# A nanobody against a Nitrospirota nucleotidyltransferase domain

The target was a polymerase beta nucleotidyltransferase domain-containing protein from Nitrospirota, possibly a single domain of it: MITIKDDVIAKLKSFLLGYDNAIFAFLFGSYAEGSVTRDSDLDIAIFFNSRPDIYMRNELRGELEKMLGKTADLVALNDASPVIRMQVLRKGILLVNKYPMVYNEFFVNTIKEYYDLKQNRKQIEENIFKGRIYA

The starting binder was a nanobody, numbered sequentially along its chain: QVQLVEYGGGSVQAGGYLRLSCVASGSDFLFGTMGWYRQAPGKERELVASIGLLGRTKYADSVKGRFTISRDNAKNTVYLQMNSLKPEDTAVYYCAAKGFYSPSPSYWGQGTQVTVSS

Co-folded model of the target and the binder:
Amino acid sequence: MITIKDDVIAKLKSFLLGYDNAIFAFLFGSYAEGSVTRDSDLDIAIFFNSRPDIYMRNELRGELEKMLGKTADLVALNDASPVIRMQVLRKGILLVNKYPMVYNEFFVNTIKEYYDLKQNRKQIEENIFKGRIYA
Amino acid sequence: QVQLVEYGGGSVQAGGYLRLSCVASGSDFLFGTMGWYRQAPGKERELVASIGLLGRTKYADSVKGRFTISRDNAKNTVYLQMNSLKPEDTAVYYCAAKGFYSPSPSYWGQGTQVTVSS
Repeated sequence: MITIKDDVIAKLKSFLLGYDNAIFAFLFGSYAEGSVTRDSDLDIAIFFNSRPDIYMRNELRGELEKMLGKTADLVALNDASPVIRMQVLRKGILLVNKYPMVYNEFFVNTIKEYYDLKQNRKQIEENIFKGRIYA
Repeated sequence: QVQLVEYGGGSVQAGGYLRLSCVASGSDFLFGTMGWYRQAPGKERELVASIGLLGRTKYADSVKGRFTISRDNAKNTVYLQMNSLKPEDTAVYYCAAKGFYSPSPSYWGQGTQVTVSS
């Protein structure tokens, strides 16, 4: 018996395999973490070959919602913060990966940017504790 | 340090054909989009054709059906087959490339002259 989650993943994979502007994509959020309810939104993250404008993103989101019968949130990984990228990499389900070299580069760059961000925050916190943040 | 070098320009009679190529060097990473722009004297540079990593193409209306863009990702090279050339195709043709994060090309070649005579 196919679960609701398995049916959603299969439909998304099929659609995304035929979508020539998607290089790789993830399902993340409640569906990826197994906390799905009937009212749960779909969180879909896509790394695009050519970054879509707002109208193209809205059109794609609408097409996905029609196909799946559920509300969808669409994240462009090209524009996402290192925090969101890392969340998707750690907790997401990889739906398609059409070009592993580009995916690997994205993965490495995300780790570097994430740890740079985390290091800068730690340094600021240490400076506050030592009284180094002053006028 | 990325370098784009164009090859294949020249002079040809109307109705003829040319094949341009552009080799990208000095980059360890593939470009998301590669393409060709052209600029005729006294005119603005215009997109002729572009091609994505997975083969998605875009053409200017003036060249549809006559020009074909392709790319060889292993060689980081883009090609433009120009058929049924017209005098109005006379221009300097520039190779261009962009990564996945930029909305416009970040890298440009020096250009190659294409001249189509009557």

The site on the target combined strand residues I23, F47 and F48, loop residues D20, N49, S50, R51 and Y99, and helical residues N78, R85, M101, V102, E105 and F106. All three binder loops reached it: CDR1 near N49, M101 and E105, CDR2 near D20 and Y99, and CDR3 with its F100 and Y101 against the target's F47. Nothing was assayed, and every structure and effect on binding described here came from a model.

## The loops around target N49

The first design changed G to E at position 32 and L to Y at position 54, and came out far behind the start in the prediction. Binder G32 had hydrogen-bonded through its backbone to target N49, while L54 had rested on target I23 and K98. The variant found no reliable placement. A charged side chain may have crowded the backbone contact, but the tyrosine could also have been responsible.

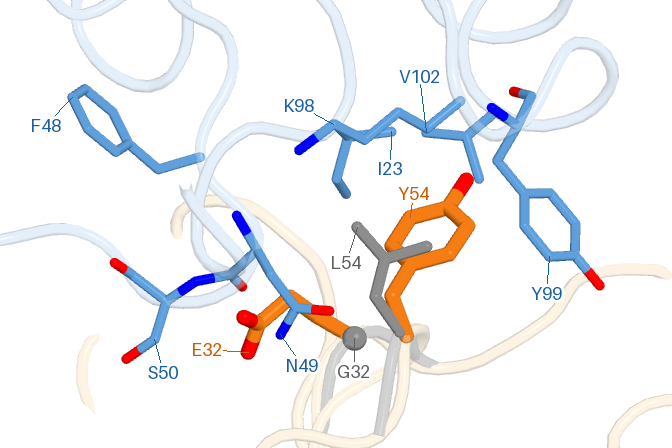
Binder mutations G32E and L54Y, overlaid on the earlier pose near target I23, N49 and K98, with old side chains gray, new ones orange and target residues blue. The close-ups each come from a single predicted structure, whose polar contacts are dashed; some don't hold up in repeat predictions, and the text doesn't count them.

Changing G to L at position 52, L to F at position 53 and P to D at position 103 was predicted to impair binding. Binder G52 and P103 had only grazed the target, whereas L53 had bonded through its backbone to N49 and leaned on Y99. The model could not dock the variant convincingly, perhaps because of the added bulk in CDR2.

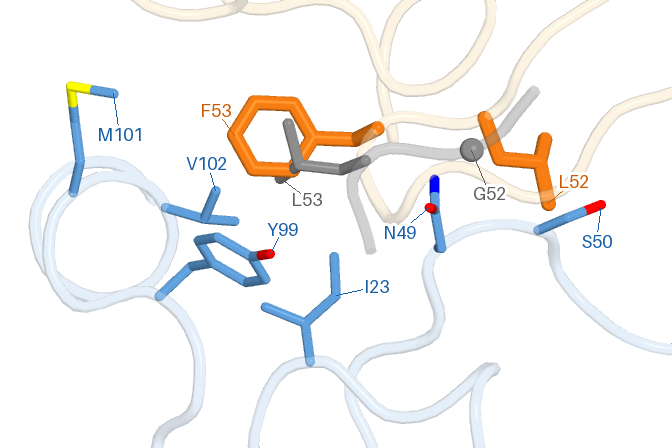
Binder mutations G52L and L53F near target I23, N49 and Y99.

## The edges at target E105 and D20

With F to S at position 29, the design came out ahead in the prediction. The phenylalanine had lain against target E105, and the serine hydrogen-bonded to it instead. A hydroxyl is probably a better partner for a carboxylate than a nonpolar ring is. Binder K98 also gained a hydrogen bond to target S50. This became the best design so far, and S29 was carried forward.

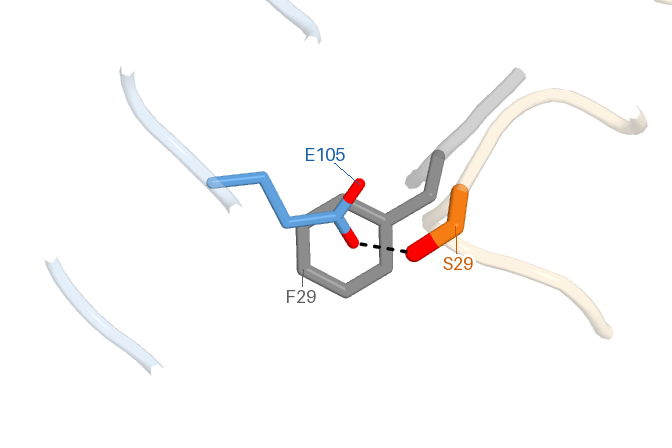
Binder mutation F29S beside target E105.

A mutation of L to P at position 54 left predicted binding about the same. The leucine, by now against target K98 and Y99, gave way to a proline against D20. Binder L53 gained a backbone hydrogen bond to Y99, but L30 lost touch with Y99 and R56 lost its packing and salt bridge with D20. Gains and losses seemed to cancel, and the mutation was not kept.

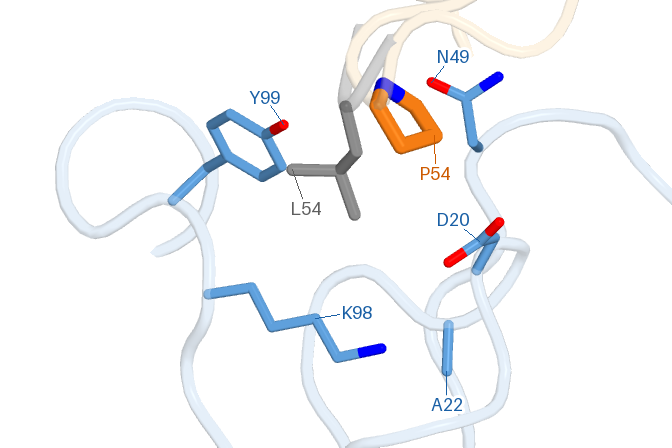
Binder mutation L54P among target D20, K98 and Y99.

## The hydrophobic center and its neighbors

F to D at position 100 was predicted to impair binding severely. The binder's ring had nestled among target I23, F47, N49 and V102, with its backbone bonded to N78. With aspartate, no dependable pose emerged. The likely cause was the loss of a large nonpolar surface, together with the cost of placing a charge in a mostly hydrophobic patch.

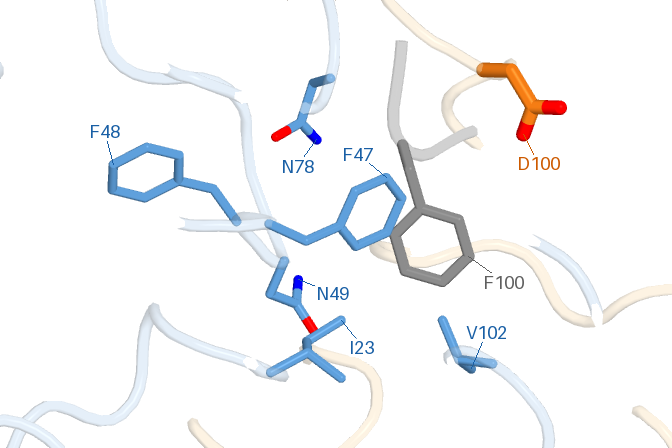
Binder mutation F100D, overlaid on the earlier pose among target I23, F47, N49, N78 and V102.

The next design combined G to L at position 32, T to N at position 33 and K to L at position 98, and fell far behind in the prediction. Binder G32 and K98 had hydrogen-bonded to target N49 and S50, respectively, and T33 had brushed both. The new complex was too uncertain to read. Leucine cannot replace lysine's side-chain hydrogen bond and may have been too large at 32, but neither effect was isolated.

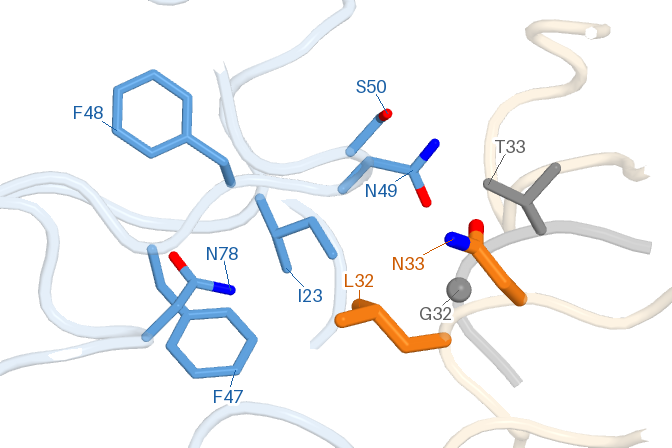
Binder mutations G32L and T33N near target F48, N49 and S50.

A large predicted impairment of binding followed L to N at position 30, T to I at position 33 and L to T at position 54. The binder's leucines had covered target Y99 and M101 from CDR1, and K98 and Y99 from CDR2. No credible pose remained. Making both polar may have removed too much nonpolar contact around Y99, although the isoleucine could have contributed.

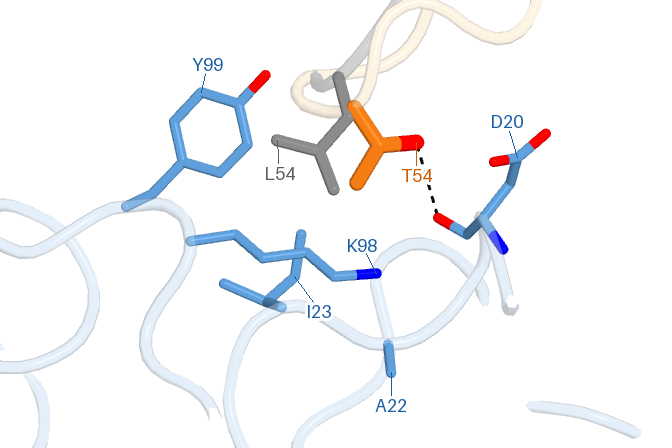
Binder mutation L54T near target D20, K98 and Y99.

Pairing L to S at position 54 with Y to H at position 101 put the design well behind in the prediction. Binder Y101 had lain against target F47 and N78, and L54 against K98 and Y99. Both replacements were smaller and offered less nonpolar surface, which may explain why the model could not settle on a placement.

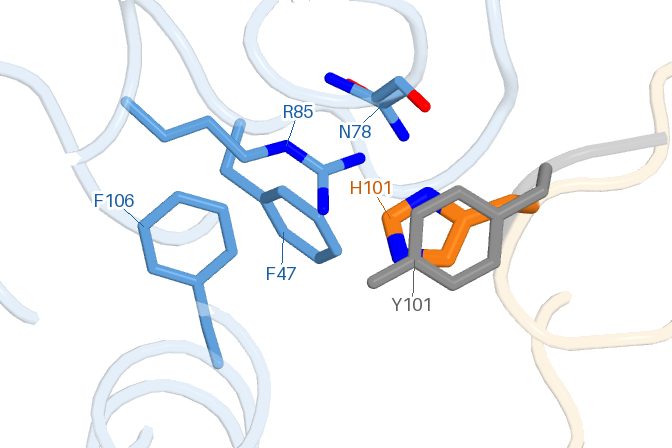
Binder mutation Y101H, overlaid on the earlier pose near target F47, N78, R85 and F106.

## The surface around target Y99

L to I at position 30, together with L to W at position 54, was predicted to impair binding greatly. Both binder leucines had touched target Y99, and the variant could not be positioned with confidence. Isoleucine branches closer to the backbone and tryptophan is much larger, so shape may have mattered here as well as hydrophobicity.

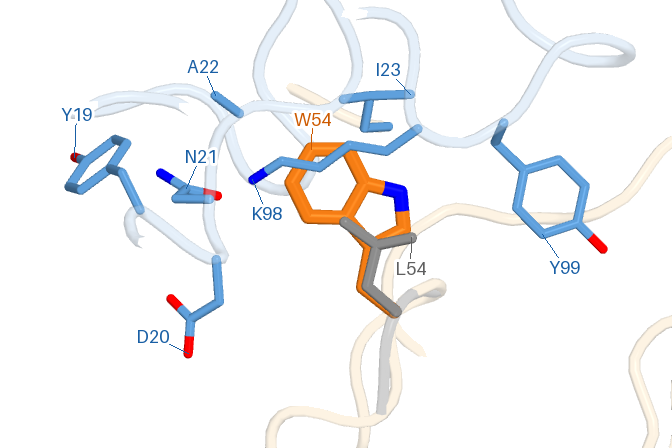
Binder mutation L54W, overlaid on the earlier pose near target D20, I23, K98 and Y99.

A design with L to Y at position 54 and P to W at position 103 came out far behind in the prediction. Binder L54 had contacted target K98 and Y99, while P103 had scarcely reached R51. No trustworthy pose showed what the new rings did. Tyrosine at 54 had now fared badly twice, though never on its own.

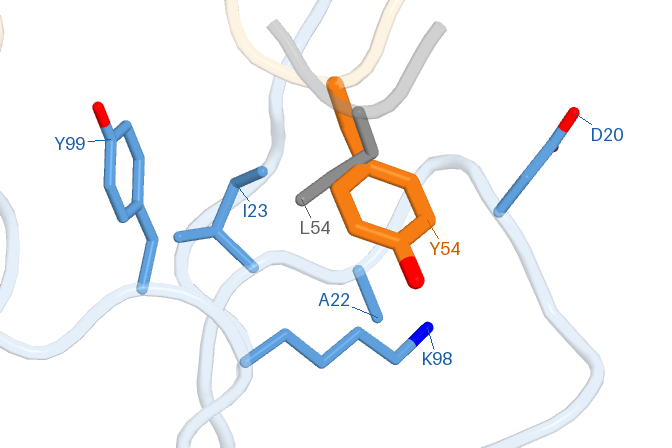
Binder mutation L54Y near target D20, K98 and Y99.

When L to F at position 53 was joined by Y to N at position 101, binding was predicted to be heavily impaired. The mutations altered the binder's contact with target Y99 and removed the ring that had met F47 and N78. The pose became unreliable, and either change could have been the cause.

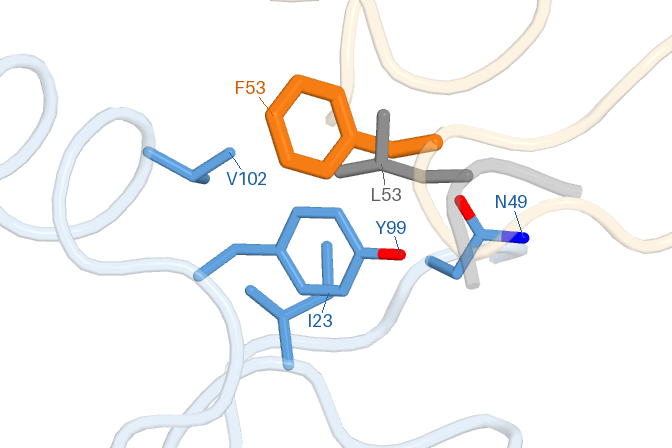
Binder mutation L53F near target I23, N49, Y99 and V102.

## The polar stretch from target N49 to R51

G to A at position 32, L to P at position 54 and K to R at position 98 together came out far ahead in the prediction. Binder A32 kept the backbone hydrogen bond to target N49, and P54 left K98 and Y99 to sit against D20 and N49. Binder R98 retained the bond to S50 and added one to the backbone of N49, as arginine's broad guanidinium group allows. Binder L53 gained a backbone bond to Y99, while L30 lost its packing on Y99 and R56 its packing on D20.

Proline alone had been neutral, so the gain presumably needed alanine, arginine or their combination with it. All three mutations were carried forward in the new best design so far.

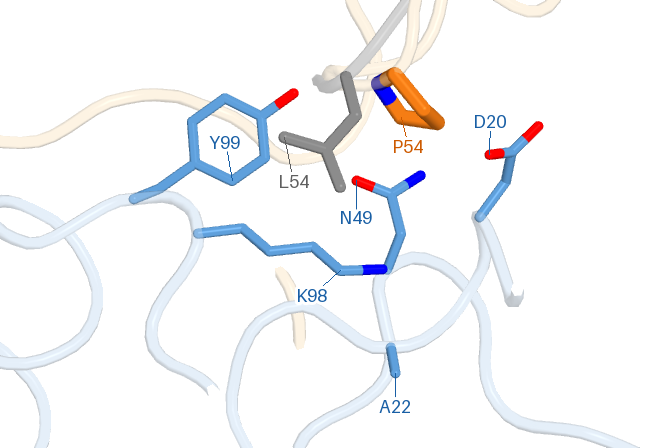
Binder mutation L54P among target D20, N49, K98 and Y99.

D to N at position 28 with P to D at position 103 was predicted to improve binding. Binder residue 28 only skimmed target M101 before and after. Binder P103 had lacked a steady partner, whereas D103 formed a salt bridge with target R51. That charge pair was the most visible explanation, though removing a negative charge near target E105 may also have helped. Both mutations entered the best design so far.

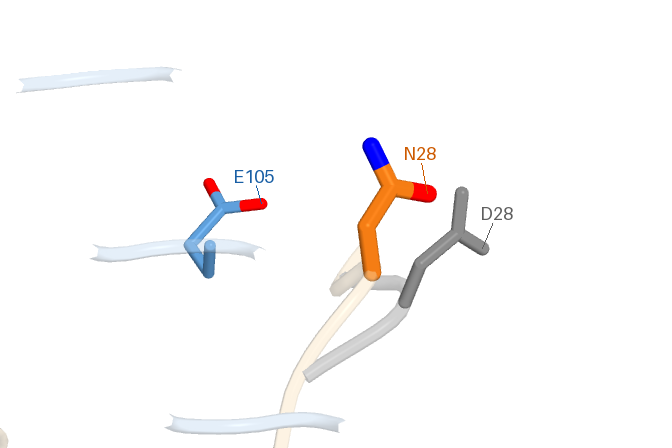
Binder mutation D28N near target E105.

Restoring S to F at position 29, P to L at position 54 and D to P at position 103 left the design far behind in the prediction. The outgoing binder residues had contacted target E105, D20 and N49, and R51, respectively, and no convincing pose survived their removal. Binder A32 and R98 were apparently insufficient in this setting.

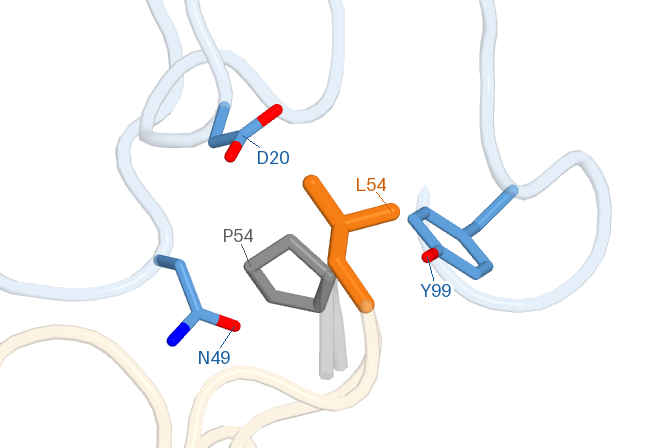
Binder mutation P54L, overlaid on the earlier pose near target D20, N49 and Y99.

## The fit against target I23

On its own, L to Y at position 53 was predicted to impair binding sharply. The binder's leucine had fitted against target I23 and Y99, with a backbone bond to Y99. Tyrosine still touched Y99, but lost I23 and bonded through its backbone to N49 instead. Binder S29 lost its contact with E105, and A32 its backbone bond to N49. The ring probably displaced the neighboring loop, in keeping with the poor results of both designs carrying F53.

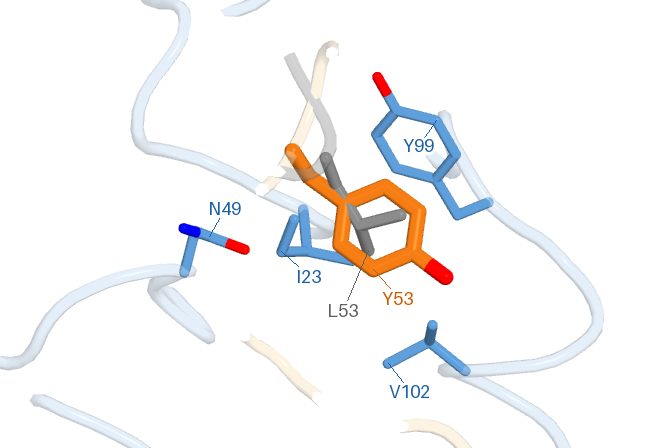
Binder mutation L53Y among target I23, N49, Y99 and V102.

F to W at position 100 came out behind in the prediction. The binder's tryptophan kept all of phenylalanine's partners and also reached target F48. However, binder L53 switched its backbone bond from Y99 to N49, and S29 lost contact with E105. The larger ring seemed to gain local contact at the expense of fit elsewhere.

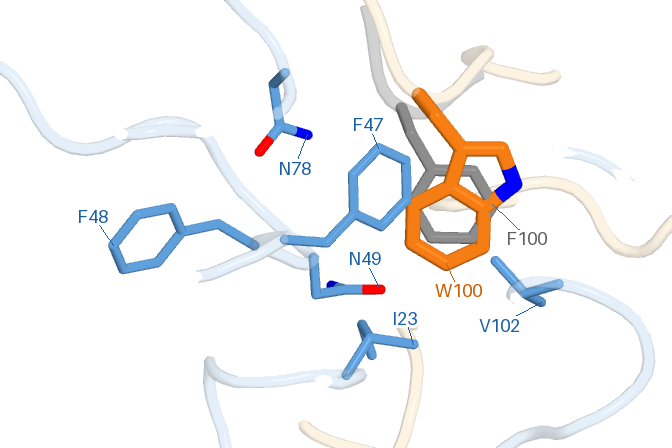
Binder mutation F100W among target I23, F47, F48, N49, N78 and V102.

P to V at position 54 and D to S at position 103 were together predicted to impair binding by a wide margin. Binder V54 stayed against target D20 but exchanged N49 for Y99, and S103 hardly reached R51, so the salt bridge disappeared. Binder L53 gained a backbone bond to N49, while S29 lost contact with E105. The missing charge and a more flexible CDR2 could both have contributed.

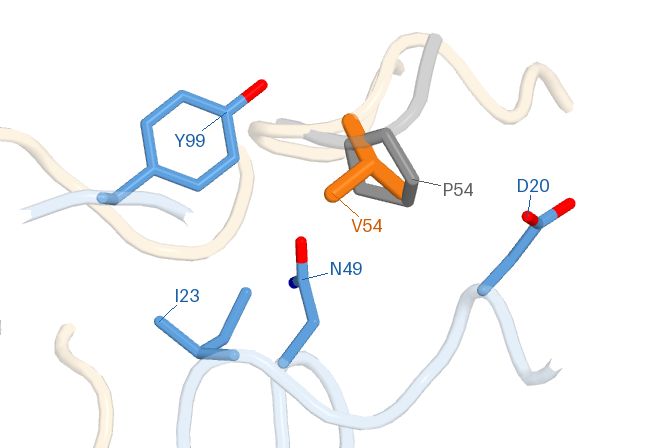
Binder mutation P54V near target D20, I23, N49 and Y99.

## What the target asked of a binder

The best design overall carried N28, S29, A32, P54, R98 and D103, and came out far ahead of the start in the prediction, with a confidently modelled interface.

Its sequence was: QVQLVEYGGGSVQAGGYLRLSCVASGSNSLFATMGWYRQAPGKERELVASIGLPGRTKYADSVKGRFTISRDNAKNTVYLQMNSLKPEDTAVYYCAARGFYSDSPSYWGQGTQVTVSS

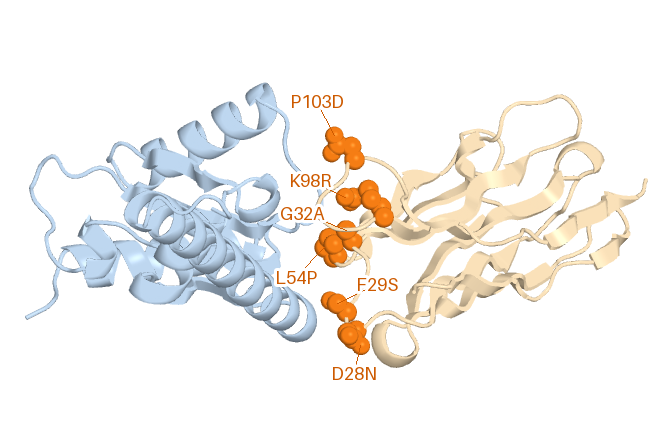
The final complex, with the target pale blue, the binder pale orange and the side chains that differ from the start as orange spheres.

The predictions favored a closely fitted nonpolar center: binder F100 among target I23, F47, N49 and V102, and L53 against I23 and Y99. Binder Y101 against F47 and N78, and L30 against V102, completed the packing, though neither was mutated alone.

Around that center, they favored a small polar residue at binder position 29 facing target E105. With evidence from combined mutations, they also favored alanine at 32 beside N49, proline at 54 beside D20, arginine at 98 bonding to N49 and S50, and aspartate at 103 opposite R51.

The clearest things to avoid were aspartate or tryptophan at binder position 100 and tyrosine at 53. Large residues at 32, aromatic rings at 54 and smaller polar residues at 101 were also suspect, but appeared only alongside other mutations. Across this site, the predictions favored matched shape and well-placed polar partners over added bulk.